The most distinctive residue of this site is an aspartate in a short loop between a helix and a strand, flanked by a lysine and an arginine from the starting antibody. It belongs to the target, a CopG family transcriptional regulator from Cyanophyceae. All structures and binding outcomes here are computational estimates, and none has been measured.

Target sequence: MTIYVTREGDKLVADSPLELVEKLQQCQGTMTETRQDFMTRMAKKMVASQGVTVPITDPENFIAELIHNDFLSVVDSIDG

Starting antibody Fv: VH: EVQLVQSGAEVKKPGESLKISCKGSGYNLIYSKIGWVRQMPGKGLEWMGFILPHNSRTNYAPSFQGQVTISADKSISTAYLQWSSLKASDTAMYYCARSIVFKRSRYLDSWGQGTLVTVSS VL: DIQMTQSPSSLSASVGDRVTITCRASQSISNRLAWYQQKPGKAPKLLIYAASTLQSGVPSRFSGSGSGTDFTLTISSLQPEDFATYYCQQGGTLPLTFGQGTKVEIK

HC and LC mark the antibody's heavy and light chains, and numbering is sequential along each chain. The LC makes no starting contacts. That aspartate, target Asp70, pairs with HC Lys33 and Arg106. CDR-H1 and CDR-H2 cover the target helix spanning Glu60 to His68, while CDR-H3 reaches the strands carrying Val5 and Ser73.

## Candidate 1: positions 32 and 50

With HC Ser32Asn and Phe50Asn, predicted affinity is higher than for the starting design. Position 32, in CDR-H1, only grazes target Val74 with either side chain. In CDR-H2, HC Phe50 brushes target His68 and Asp70, whereas Asn50 makes no consistent contact. Removing a bulky ring beside a charged group may help, but the contacts offer no clear explanation. Both mutations carry forward into the current lead.

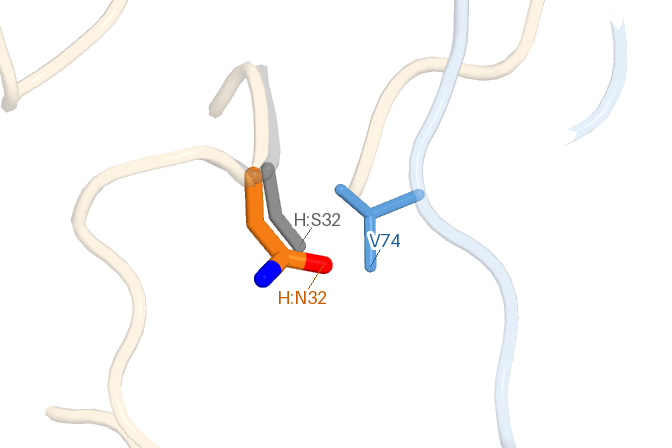
HC Ser32Asn near target Val74, with the old side chain gray, the new one orange and target residues blue. Throughout, dashed lines are the polar contacts of just the one model drawn; a bond that most other predictions lack is treated as absent in the text.

## Candidate 2: positions 32 and 98

HC Asn32Thr with Arg98Met is predicted to diminish binding sharply. In the current lead, HC Asn32 grazes target Val74, while Arg98, at the base of CDR-H3, hydrogen bonds to the Val74 backbone and lies against Val75. Methionine cannot donate that bond and removes a positive charge near target Asp76. However, the complex cannot be modelled reliably, and either mutation could be responsible. Neither is kept.

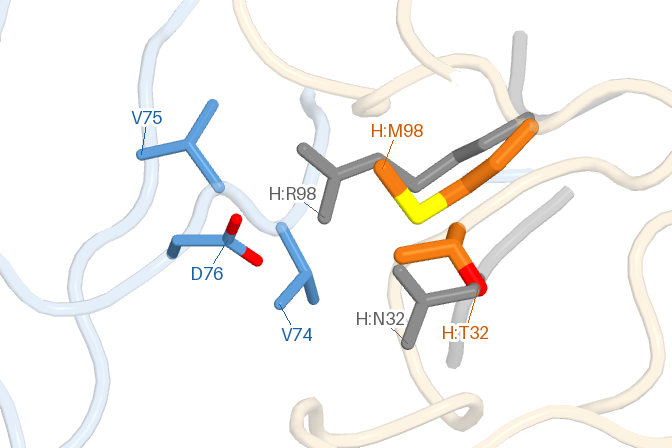
HC Arg98Met and Asn32Thr, overlaid on the current lead's pose, with target Val74, Val75 and Asp76.

## Candidate 3: positions 27 and 98

HC Tyr27Pro plus Arg98Lys leaves predicted affinity about the same. Proline gives up the tyrosine's faint contact with target Val74 and Val75 in CDR-H1. HC Lys98 keeps the hydrogen bond to the Val74 backbone and forms a salt bridge with target Asp76, suggesting that either long, positive side chain can serve here. The current lead stays.

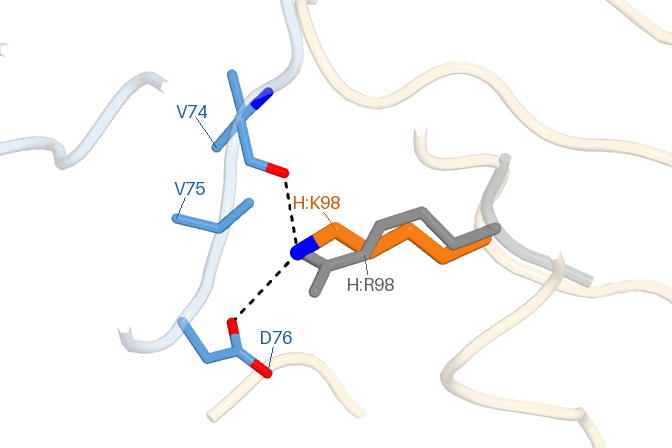
HC Arg98Lys beside target Val74, Val75 and Asp76.

## Candidate 4: positions 59 and 106

Predicted affinity decreases steeply with HC Asn59Gly and Arg106His. HC Asn59, in CDR-H2, only skims target His68, but Arg106, in CDR-H3, rests against target Asp70 and forms a salt bridge with it. Histidine is shorter and mostly neutral, so losing that pairing is a plausible cause, although glycine could also loosen CDR-H2. No trustworthy pose emerges to settle it, and both are dropped.

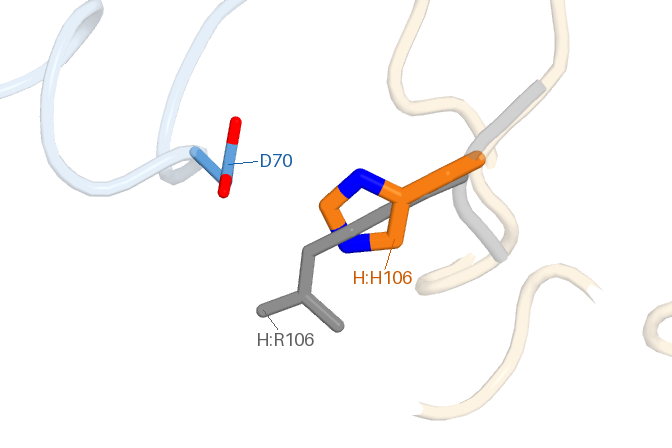
HC Arg106His next to target Asp70.

## Candidate 5: position 54

HC His54Phe makes little difference to predicted affinity. Both rings sit against Glu60, Asn61 and Ala64 on the target helix, so this CDR-H2 position seems to depend more on a flat surface than on histidine's nitrogens. The current lead keeps histidine.

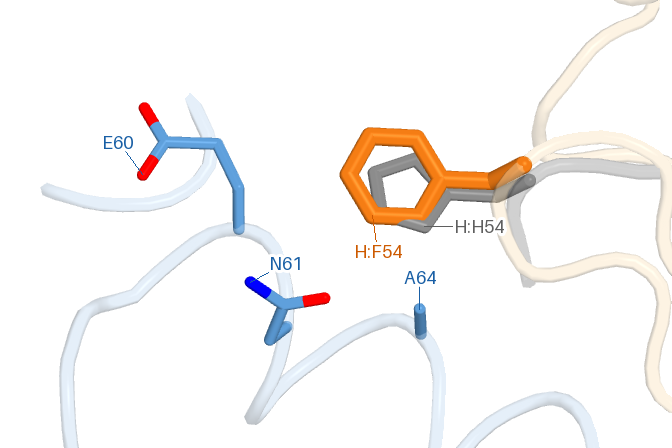
HC His54Phe against target Glu60, Asn61 and Ala64.

## Candidate 6: position 104

For HC Arg104Ser, predicted affinity is essentially unchanged. This CDR-H3 arginine forms a salt bridge with target Glu8 but also lies against the like-charged Arg7. Serine loses both interactions while keeping the backbone-to-backbone hydrogen bond with Arg7. The attraction and repulsion may roughly cancel, and the mutation is not adopted.

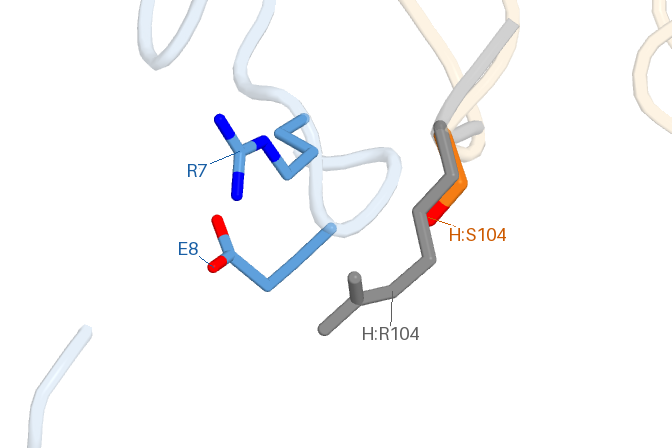
HC Arg104Ser near target Arg7 and Glu8.

## Candidate 7: position 32

The reversion HC Asn32Ser performs on a par with the current lead in silico. Either residue makes only glancing contact with target Val74. Since this candidate differs from the start only by HC Phe50Asn, that mutation probably accounts for the gain in candidate 1. HC Asn32 stays.

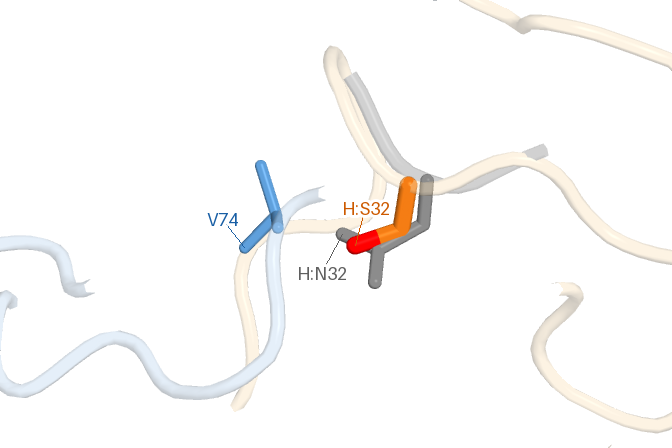
HC Asn32Ser beside target Val74.

## Candidate 8: positions 31 and 102

Combining HC Tyr31Asn and Phe102Leu is expected to reduce affinity. HC Tyr31, in CDR-H1, covers a hydrophobic patch of target Pro17, Ile63, Ala64 and Ile67 and hydrogen bonds to the Glu60 backbone. Asparagine reaches only Ile67. In CDR-H3, HC Phe102 lies across target Val5 and Gly9, while leucine retains only Val5. Both mutations shrink the packed surface, so either could contribute, and neither is kept.

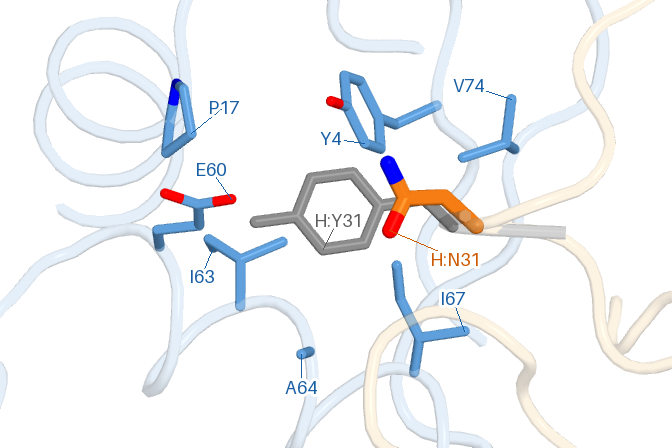
HC Tyr31Asn among target Tyr4, Pro17, Glu60, Ile63, Ala64, Ile67 and Val74.

## Candidate 9: positions 31 and 102

HC Tyr31His together with Phe102Val underperforms badly in silico. Histidine hydrogen bonds to target Tyr4 and contacts Ile67 and Val74, but gives up Pro17, Glu60, Ile63 and Ala64. Valine scarcely reaches target Val5 and loses Gly9, and HC Ile100 also comes away from target Ser73. The new contacts apparently cannot make up for the lost packing. The current lead stands.

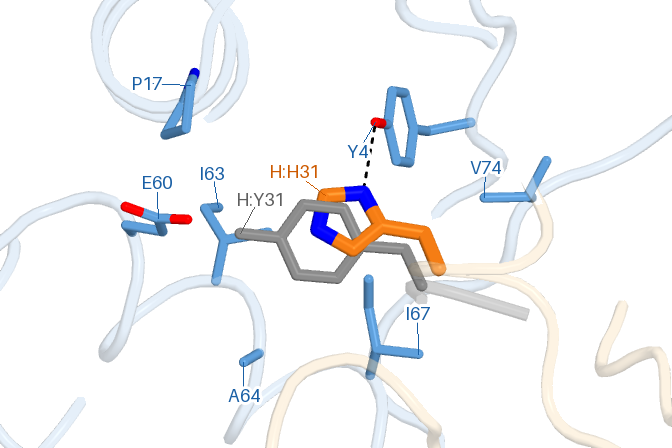
HC Tyr31His with target Tyr4, Pro17, Glu60, Ile63, Ala64, Ile67 and Val74.

## Candidate 10: positions 55 and 102

Predicted affinity is much lower for HC Asn55Tyr with Phe102Tyr. In CDR-H2, HC Asn55 hardly meets the target helix, whereas tyrosine hydrogen bonds to Asn61 and covers Ala64 and Glu65. HC Tyr102 keeps phenylalanine's contacts with target Val5 and Gly9. Elsewhere, HC His54 loses target Asn61 and HC Arg104 stops packing against target Arg7, but the contacts do not readily explain so large a drop. Both mutations are discarded.

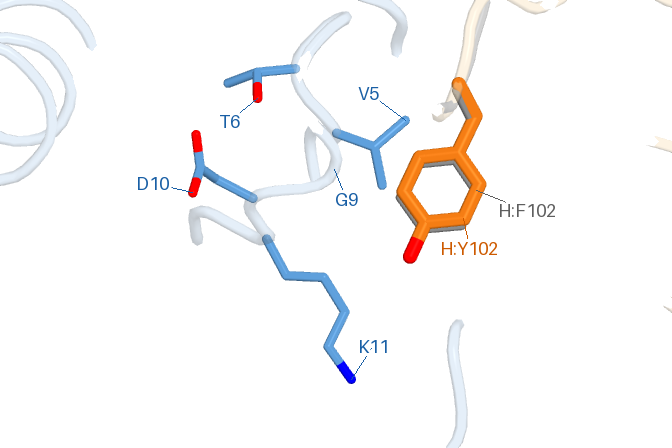
HC Phe102Tyr near target Val5, Thr6, Gly9, Asp10 and Lys11.

## Candidate 11: position 102

On its own, HC Phe102Ile is predicted to diminish binding. Like leucine, isoleucine holds on to target Val5 but loses Gly9, and some CDR-H1 contacts shift too. Glycine has no side chain, leaving exposed backbone that a flat ring can probably cover better than a branched aliphatic group. Phenylalanine remains.

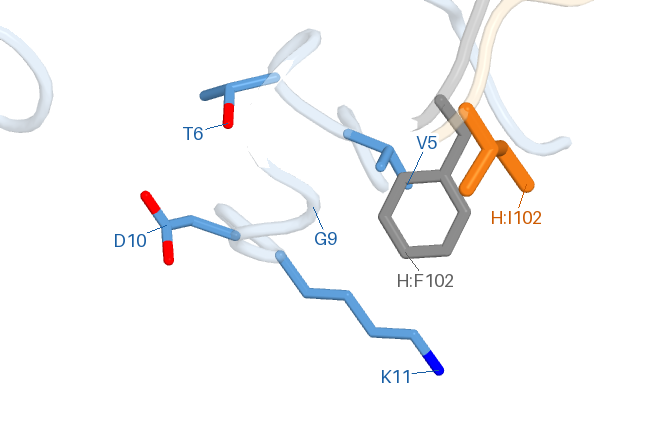
HC Phe102Ile near target Val5, Thr6, Gly9, Asp10 and Lys11.

## Candidate 12: position 100

HC Ile100Val is expected to enhance affinity. Isoleucine at this CDR-H3 position packs against target Ser73, and the smaller valine contacts both Ser73 and Val75. HC Tyr31 also picks up target Tyr4, although HC Arg98 loses its hydrogen bond to the target Val74 backbone. Trimming a methyl group may let the loop settle more snugly against the strand. This becomes the current lead.

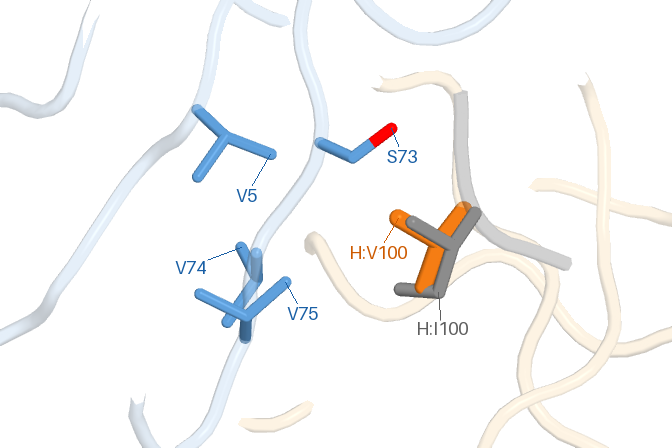
HC Ile100Val beside target Val5, Ser73, Val74 and Val75.

## Candidate 13: positions 54 and 99

With HC His54Ile and Ser99Thr, predicted affinity decreases greatly. Isoleucine keeps target Glu60 and Ala64 but misses Asn61, which both histidine and phenylalanine reach. Position 99, in CDR-H3, just brushes target Ser73 before and after. HC Tyr31 also loses its packing against target Tyr4 and Ile63. Either the missing ring or added bulk at position 99 could be unsettling the loops, and neither mutation is retained.

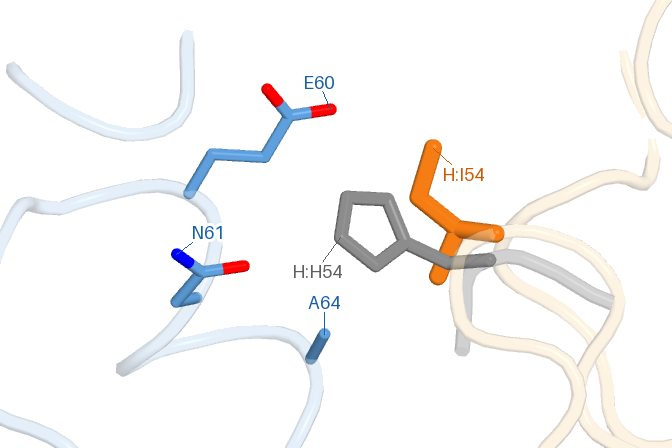
HC His54Ile against target Glu60, Asn61 and Ala64.

## Candidate 14: position 104

HC Arg104Asn has no appreciable effect on predicted affinity. Asparagine keeps the backbone hydrogen bond and packing with target Arg7, while shedding both the repulsion from Arg7 and the salt bridge to Glu8. As with serine, the backbone interaction appears to matter more than the charge. Arginine stays.

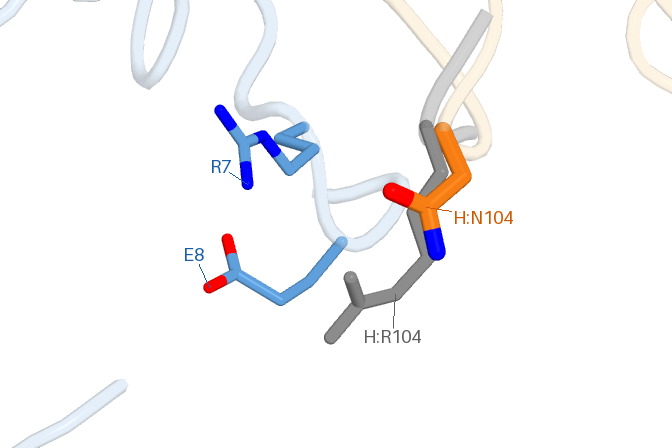
HC Arg104Asn near target Arg7 and Glu8.

## Candidate 15: positions 100 and 104

HC Val100Arg paired with Arg104His falls far below the current lead in silico. The first puts a long, charged side chain where valine fits against target Ser73 and Val75, and the second removes the salt bridge to target Glu8. Since position 104 tolerates serine and asparagine, crowding at position 100 is the likelier cause. That remains an inference, as histidine is not tested alone and no dependable pose is obtained. Neither is kept.

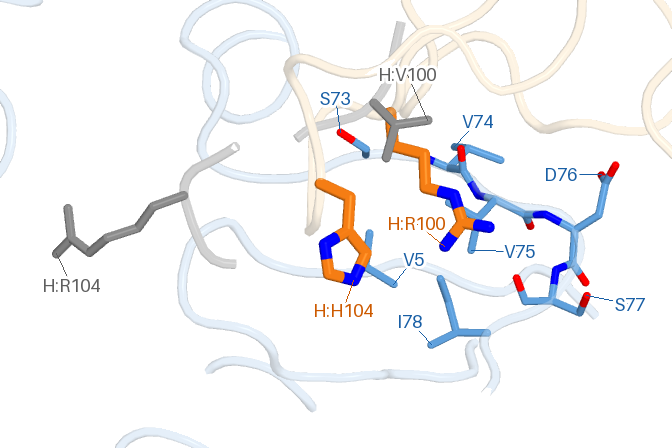
HC Arg104His and Val100Arg, overlaid on the current lead's pose, with target Val5, Ser73, Val74, Val75, Asp76, Ser77 and Ile78.

## The best design and what the target wants

Candidate 12 is the best overall, carrying HC Ser32Asn, Phe50Asn and Ile100Val. Its predicted affinity is far higher than the starting design's, and its interface is modelled with moderate confidence.

Final sequence: VH: EVQLVQSGAEVKKPGESLKISCKGSGYNLIYNKIGWVRQMPGKGLEWMGNILPHNSRTNYAPSFQGQVTISADKSISTAYLQWSSLKASDTAMYYCARSVVFKRSRYLDSWGQGTLVTVSS VL: DIQMTQSPSSLSASVGDRVTITCRASQSISNRLAWYQQKPGKAPKLLIYAASTLQSGVPSRFSGSGSGTDFTLTISSLQPEDFATYYCQQGGTLPLTFGQGTKVEIK

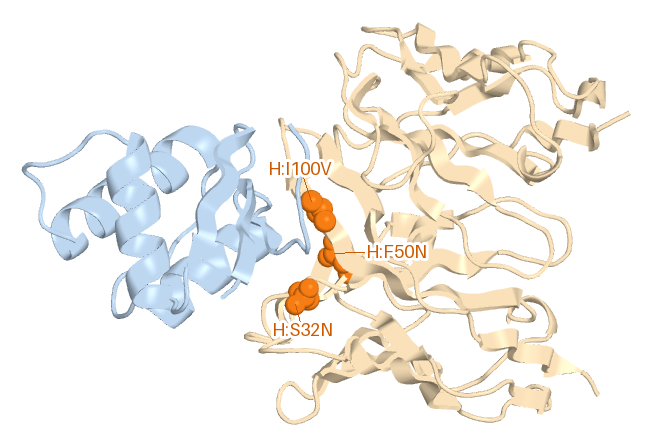
The whole final complex, with the target pale blue, the binder pale orange and side chains that differ from the start as orange spheres.

The predictions favor phenylalanine at HC 102 over target Val5 and Gly9, a compact valine at HC 100 against target Ser73 and Val75, and asparagine over phenylalanine at HC 50. HC 104 tolerates serine or asparagine, with its backbone still bonded to target Arg7.

Evidence drawn largely from paired mutations also supports tyrosine at HC 31 on the helix's hydrophobic patch, histidine or phenylalanine at HC 54, arginine or lysine at HC 98 near target Asp76, and arginine at HC 106 facing target Asp70. HC Lys33, Leu52, Arg57, Val101 and Lys103 also carry the interface but are never varied.

The modelling argues against aliphatic replacements at HC 102 and, less firmly, against bulk at HC 100, smaller residues at HC 31, tyrosines at both HC 55 and 102, and removing the positive charges that face target Asp70 and Asp76.